# A minibinder against a four helix bundle protein

The target is a four helix bundle protein from Chloroflexota.

Target sequence: MNMAKGDDIEARLVQFAVRIIKVCTALPKSPEGRHIRGQLVRSGTAPAPNYAEGRGAESTKDFIHKLKICLKELNEIRVWLLIVQESEMLPANL

Starting binder sequence: EEEEDEDEDEMIDEFIDEVYEKGDFSILSLSILLQIAKGNSDLREILKDVLEVYLAAFRFLRERSGGGGRRGRRLYIEIREIEYLLSELDD

Structure prediction before any mutation:
């Protein structure tokens, strides 16, 4: 019953991209902040359309291929977020 | 005929190995995830979304493998680990 939560991966990736954009607007306007913003916008907005292009995938092979692309971008974002947190580029908001 | 099933099994194994090799969630400790999430709710929600995508992907792959065997057990372990991490991030 609770497995239905994974049926809407595309919607989760869109919401993910929206949250990334929100974080990007809060980054410093310094050269360092601008560089990280560019990386995060690219990596954060890429997974949703790549997954949507793969929705027609009818084999496990095609699905895994699209997942690998999405997860590569998600892993890159994880590293950028660690850098943002360790460098204290965002104000605390909790 | 059975070659297609073997190809899918190999792809699932390679996917799991890639996740381990790149040090994604199996290397990330709870303390590192909490460090990313601490003090900023937007970062915490982004991390939860990443984990939810991985969780959905592993559940789908486990269902296609029939849920049994060595690959099904590997996927089950990863699913349980992600579920645990999500429960910790909700606190």
């Amino acid at each position: 019953m609770n497995m239905a939560k994974g049926d809407d991966i595309e919607a989760r990736l869109v919401q993910f991209a929206v949250r990334i954009i929100k974080v990007c607007t809060a980054l410093p306007k310094s050269p360092e902040g601008r560089h990280i913003r560019g990386q995060l916008v690219r990596s954060g907005t890429a997974p949703a359309p790549n997954y949507a292009e793969g929705r027609g995938a009818e084999s496990t092979k095609d699905f895994i291929h699209k997942l690998k692309i999405c997860l590569k971008e998600l892993n890159e974002i994880r590293v950028w977020l660690l850098i943002v947190q360790e460098s204290e580029m965002l104000p605390a908001n909790l | 005929e059975e070659e297609e099933d073997e190809d899918e099994d190999e792809m699932i194994d390679e996917f799991i190995d890639e996740v381990y090799e790149k040090g994604d969630f199996s290397i990330l400790s709870l303390s590192i995830l909490l460090q990313i999430a601490k003090g900023n709710s937007d970062l915490r929600e982004i991390l939860k979304d990443v984990l939810e995508v991985y969780l959905a992907a592993f559940r789908f792959l486990r269902e296609r493998s029939g849920g049994g065997g060595r690959r099904g057990r590997r996927l089950y372990i990863e699913i349980r680990e992600i579920e645990y991490l999500l429960s910790e991030l909700d606190d």

All structures and outcomes here are computed by a structure prediction model, not measured, and real binding may differ.

## Binder helix 2 and the approach to it

The starting design is the first baseline. The first swap, K22S, shortens binder Lys22, which only grazes target Asn75 and Arg78. By the model, this variant is less likely to bind. It has no reliable placement on the target, and such faint original contacts do not explain why.

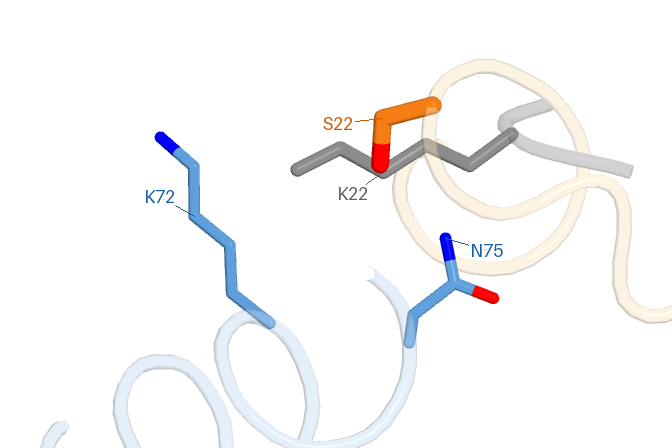
K22S near target Lys72 and Asn75, with the old side chain gray, the new one orange and target residues blue. Each close-up shows one of several predicted models, with close polar atoms joined by dashes; a bond that most other predictions lack is treated as absent in the text.

L30Y puts an aromatic ring at binder Leu30, which has no consistent contact with the target. The predicted chance of binding falls. Tyr30 rests against target Arg78, but binder Gln35 loses a backbone hydrogen bond to target Gln85, and binder Leu43 leaves target Val23. The ring may gain its contact by disturbing the fit elsewhere.

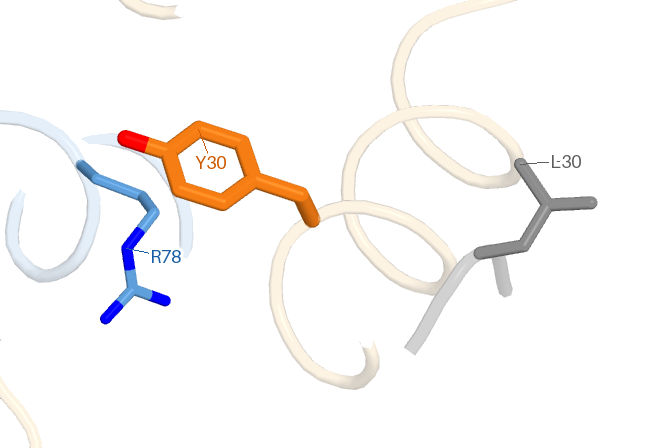
L30Y beside target Arg78, with the old binder overlaid on the new pose.

I36V trims a carbon from binder Ile36, which lies against target Leu82. The model finds binding less likely and cannot settle on a pose. Valine may be too short to reach this hydrophobic patch.

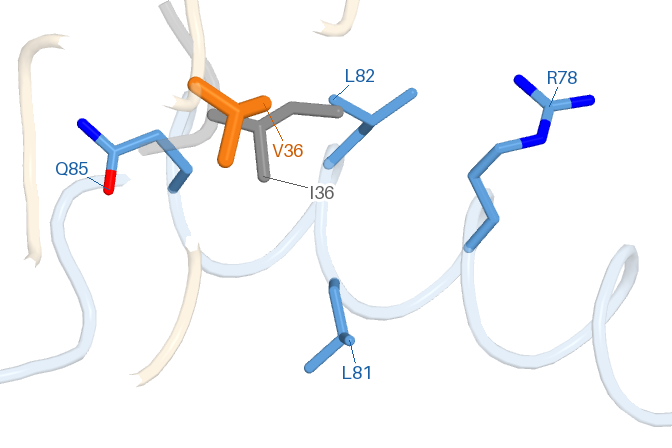
I36V with target Arg78, Leu81, Leu82 and Gln85.

## Binder helices 1 and 3

The next variant combines E8M, E14A and A56G. Binder Glu8 touches target Thr60, Glu14 brushes target Lys68, and Ala56 meets target Ile9. Binding is predicted to be less likely, and the pose becomes uncertain. Glycine removes a methyl group and tends to destabilize helices, but the three effects cannot be separated.

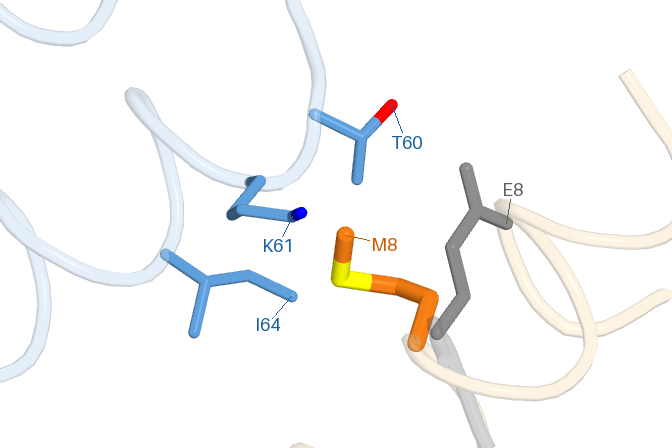
E8M with target Thr60, Lys61 and Ile64.

R59S replaces binder Arg59, which leans on target Met3. This variant is less likely to bind, by the model, and has no dependable pose. Arginine's long carbon stem can cover a hydrophobic neighbor, a role serine is probably too small to fill.

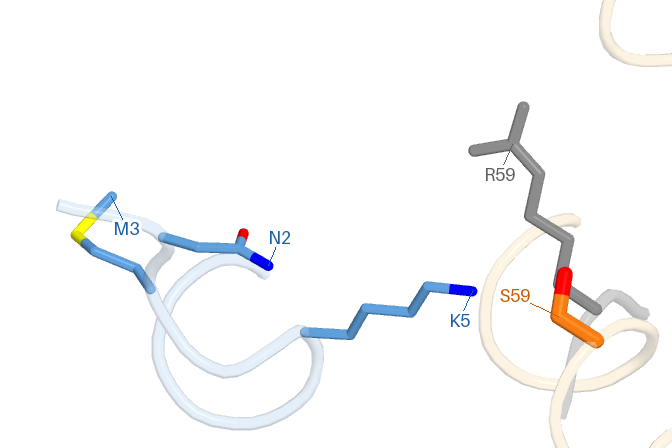
R59S with target Asn2, Met3 and Lys5.

One position along, F60A removes the ring of binder Phe60 from beside target Phe63. The model rates binding as less likely and offers no trustworthy arrangement. Neighboring aromatic rings bury a broad nonpolar surface, which alanine would presumably leave uncovered.

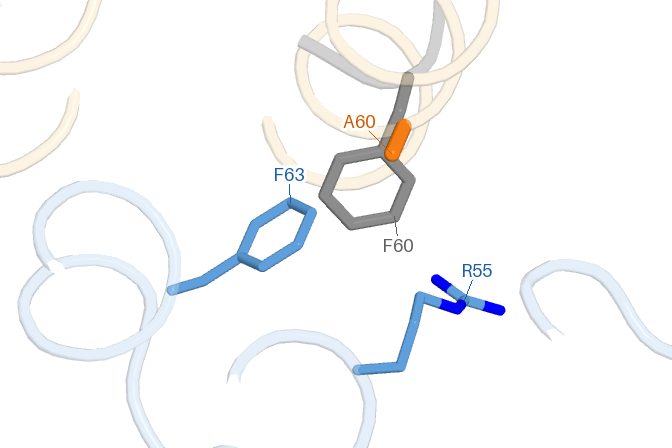
F60A with target Arg55 and Phe63.

K22E, I36V and S41Y come together. Binder Lys22 skims target Asn75 and Arg78, Ile36 meets target Leu82, and Ser41 touches target Leu94 while hydrogen bonding to Asn93. The variant is less likely to bind in the prediction, and its placement is unresolved. Since I36V is unfavorable alone, this says little about the other two swaps.

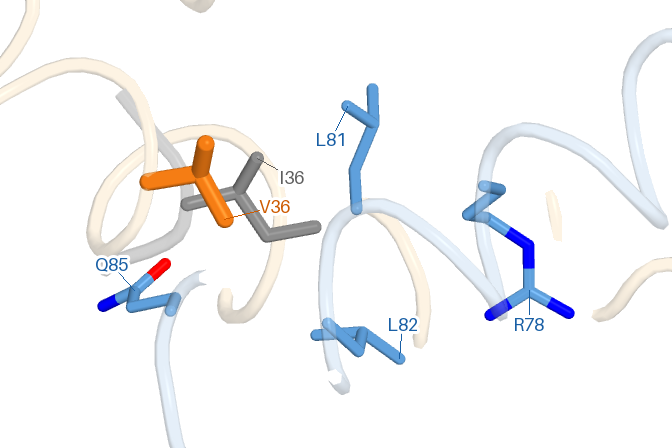
I36V with target Arg78, Leu81, Leu82 and Gln85.

R44V, V53A and F60Q all alter helix 3. Binder Arg44 has no lasting target contact, Val53 sits against target Leu13 and Leu74, and Phe60 adjoins target Phe63. By the model, binding is far less likely, and no convincing pose emerges. Shrinking one hydrophobic contact while making another polar is a plausible cause, though no swap is isolated.

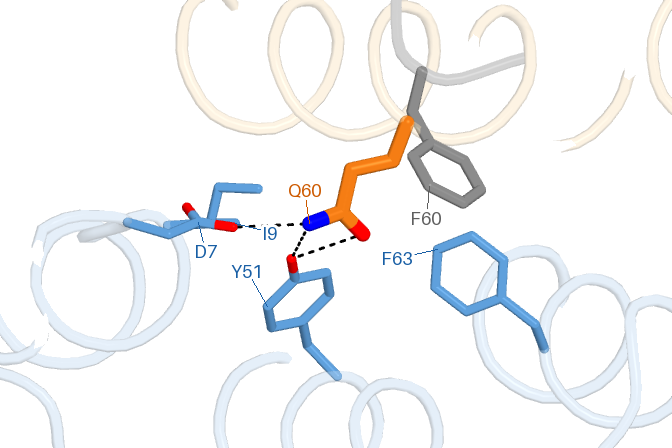
F60Q with target Asp7, Ile9, Tyr51 and Phe63.

## The binder's loops

N40A removes the amide of binder Asn40, which hydrogen bonds to the backbone of target Pro91. The modelled likelihood of binding drops, leaving the pose in doubt. Alanine's side chain cannot make that bond, and asparagine may also help shape the loop.

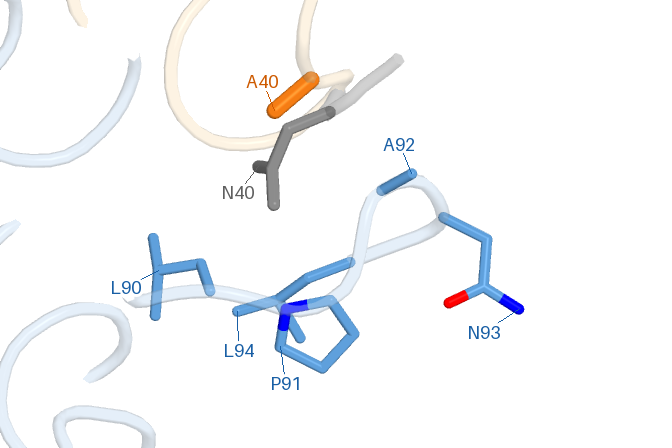
N40A beside the target stretch from Leu90 to Leu94.

D24N neutralizes binder Asp24, which forms a salt bridge with target Arg78. The variant is less likely to bind, according to the model, which cannot place it reliably. Asparagine has nearly the same shape, so the charge may matter in this baseline.

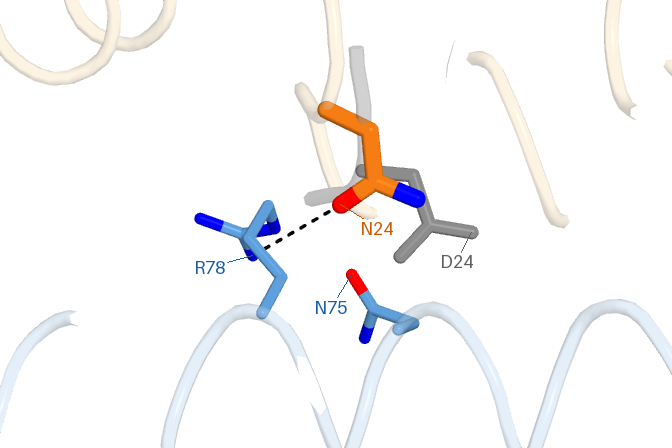
D24N with target Asn75 and Arg78.

## The hydrophobic face and its borders

E14D, E18M and I46Y form the next variant. Binder Glu14 lightly touches target Lys68, and Glu18 makes a salt bridge to it. Binder Ile46 nestles among target Phe16, Arg19, Ile20, Val23 and Leu81. The model judges binding far less likely and finds no credible pose. Tyrosine may crowd an already filled site, although the lost charge at position 18 could also contribute.

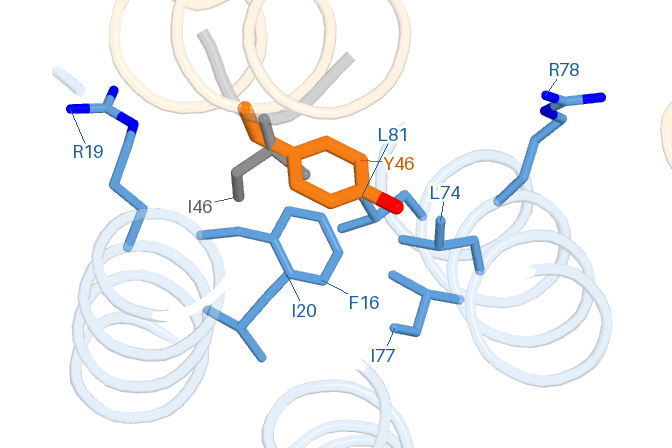
I46Y with target Phe16, Arg19, Ile20 and Leu81 among the surrounding residues.

M11A, D42E and V53F follow. Binder Met11 lies on target Lys61 and Ile64, Asp42 pairs with target Lys22 and hydrogen bonds to Asn93, and Val53 meets target Leu13 and Leu74. This variant is more likely to bind, by the model, and becomes the baseline.

Phe53 keeps valine's partners and also reaches target Met3, Ile9, Tyr51, Leu67, Cys70 and Leu71, suggesting a pocket that valine underfills. Glu42 gives up the Asn93 bond but forms salt bridges to both target Arg19 and Lys22, while Ala11 retains methionine's partners. The ring is an appealing explanation, but the credit belongs to the group.

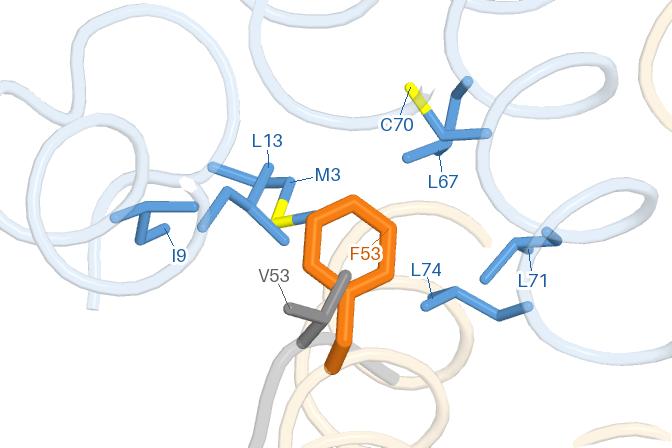
V53F among target Met3, Ile9, Leu13, Leu67, Cys70, Leu71 and Leu74.

Next come S29N, L30K and E52A. Binder Ser29 and Leu30 have no regular target partners, whereas Glu52 forms a salt bridge with target Arg12. Predicted binding becomes less likely. Ala52 still touches Arg12 but cannot pair with its charge, and Asn29 and Lys30 find no stable contacts. The lost bridge may contribute, as may placing a lysine near target Arg78.

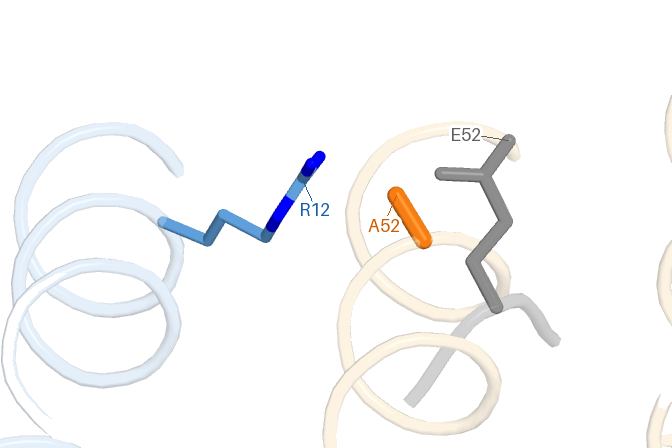
E52A beside target Arg12.

## Binder helix 2 and its neighbors

I36W enlarges binder Ile36, which in this baseline touches target Leu82 and Gln85. The model finds the variant more likely to bind, and it is carried forward as the baseline. Trp36 spreads over target Val84, Gln85 and Leu90. Binder Leu30 and Leu33 also gain contacts with target Arg78 and Leu81, respectively, although a few helix 3 contacts lapse. Taken with I36V, this suggests that the patch rewards a broad hydrophobic side chain.

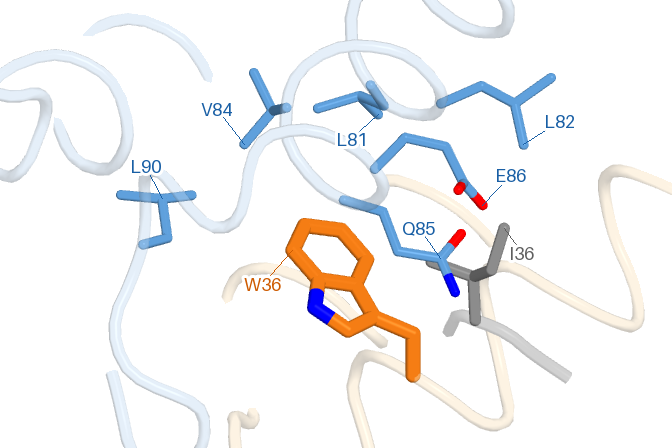
I36W with target Leu81, Leu82, Val84, Gln85, Glu86 and Leu90.

E14D, F25A and L47A each shorten a residue with only glancing contacts: binder Glu14 with target Lys68, Phe25 with target Asn75 and Arg78, and Leu47 with target Leu81. The variant is far less likely to bind, by the model. Asp14 still grazes Lys68, neither alanine holds a contact, and binder Glu42 loses its bridge to target Arg19. Phe25 and Leu47 may support the binder's own fold, which target contacts alone would not reveal.

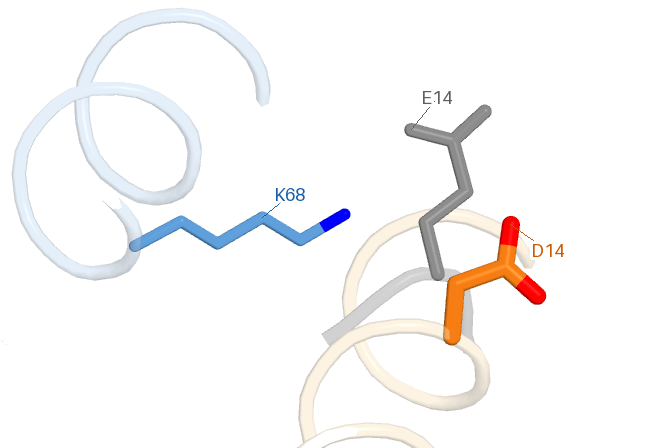
E14D beside target Lys68, with the old binder overlaid on the new pose.

D24G removes the side chain of binder Asp24, whose link to target Arg78 is now a backbone hydrogen bond. Binding is predicted to be about as likely as before, so the baseline stays. Gly24 makes a backbone hydrogen bond to target Asn75 instead. The contrast with D24N may reflect the changed baseline, in which the aspartate no longer supplies a salt bridge.

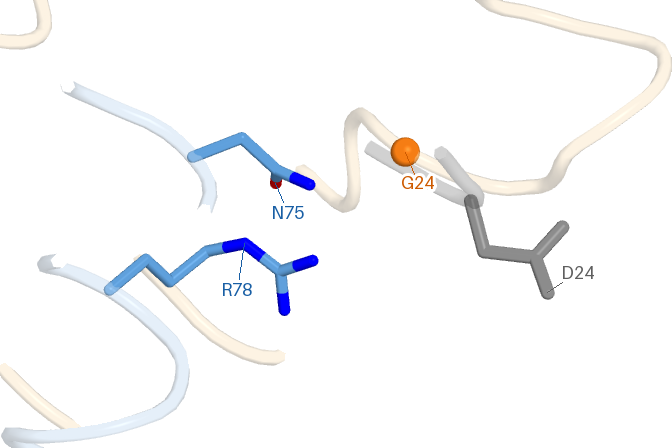
D24G with target Asn75 and Arg78.

## The charged rim

F15M, E42L and E52W arrive together. Binder Phe15 covers target Ile64, Lys68 and Leu71. Binder Glu42 forms salt bridges with target Arg19 and Lys22, and Glu52 with target Arg12. The modelled chance of binding is essentially unchanged, and the baseline is kept.

Met15 retains the ring's partners and adds target Leu67. Leu42 lies along target Arg19, Lys22 and Val23, while Trp52 meets target Asp7, Ile9 and Arg12. New packing may offset the lost salt bridges, something the small alanine tried at position 52 could hardly do.

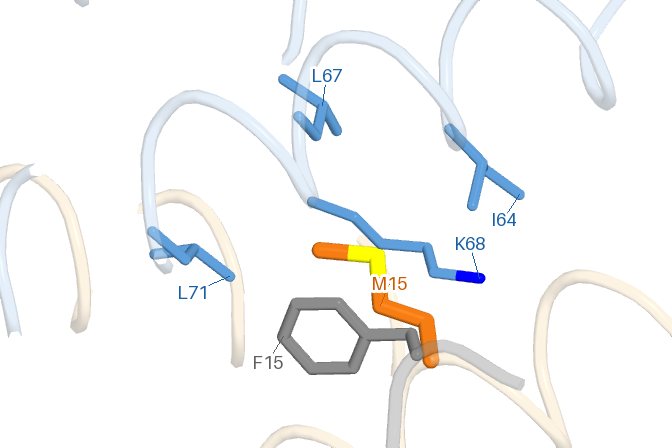
F15M with target Ile64, Leu67, Lys68 and Leu71.

D49E lengthens binder Asp49, which touches target Phe16 and forms a salt bridge with Arg19. By the model, this variant is more likely to bind, making it the new baseline. Glu49 stays against Phe16 but now lies along target Arg12 and pairs with its charge. The extra methylene probably provides the reach, while binder Glu42 remains available to Arg19.

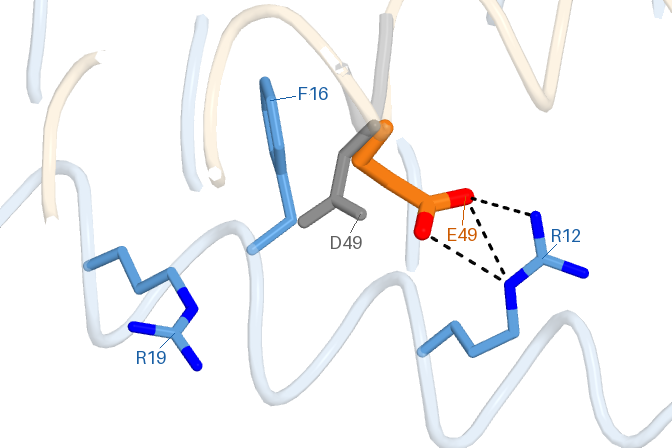
D49E with target Arg12, Phe16 and Arg19.

E8I, E18D and Y54Q alter binder Glu8 beside target Thr60, Glu18 in its salt bridge with target Lys68, and Tyr54 against target Leu71. The model makes this variant less likely to bind. Each new residue keeps its predecessor's partner, and Asp18 adds a bridge to target Lys72, but other contacts with target Lys61, Leu82 and Val23 disappear. Glutamine may cover Leu71 less well than tyrosine, though the cause is not isolated.

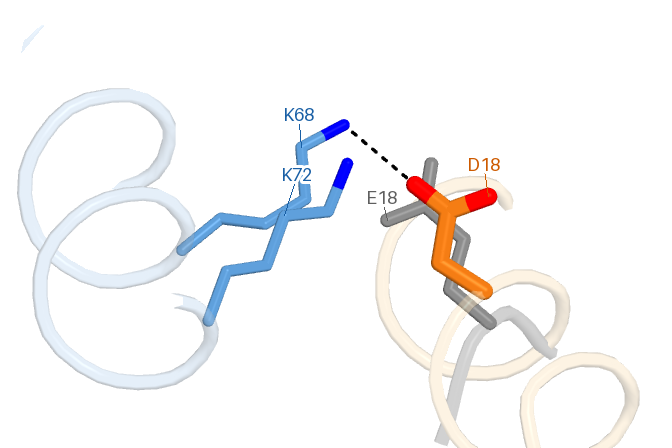
E18D with target Lys68 and Lys72.

## What this target wants from a binder

The best design carries M11A, I36W, D42E, D49E and V53F. By the model, it is far more likely to bind than the starting design, and its interface is predicted with confidence.

Final binder sequence: EEEEDEDEDEAIDEFIDEVYEKGDFSILSLSILLQWAKGNSELREILKEVLEFYLAAFRFLRERSGGGGRRGRRLYIEIREIEYLLSELDD

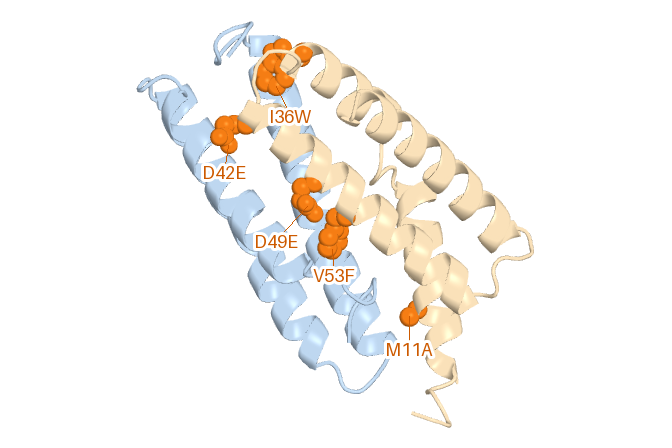
The final complex, with the target pale blue, the binder pale orange and side chains that differ from the start as orange spheres.

The predictions favor a well-filled hydrophobic face, carried mainly by binder helix 3. That means a large aromatic at position 53, between target Leu13, Leu71 and Leu74, and another at 60, beside target Phe63. Binder Ile46 appears to suit the site around target Phe16 and Ile20. The evidence at 46 and 53 comes from combined swaps. On helix 2, a single swap supports tryptophan at 36, against target Val84, Gln85 and Leu90.

Around that face, the predictions favor acidic side chains long enough to reach the target's basic residues: binder Glu49 and Glu52 for Arg12, Glu42 for Arg19, and Glu18 for Lys68. Of these, only Glu49 is supported by a single swap, and larger nonpolar residues at 42 and 52 are tolerated in one combination.

The predictions argue against shrinking binder positions 36, 59 or 60, replacing Asn40 with alanine or Lys22 with serine, and placing tyrosine at 30. They also suggest caution with added bulk at 46 and with trimming Phe25 and Leu47, which may matter more than their slight target contacts imply.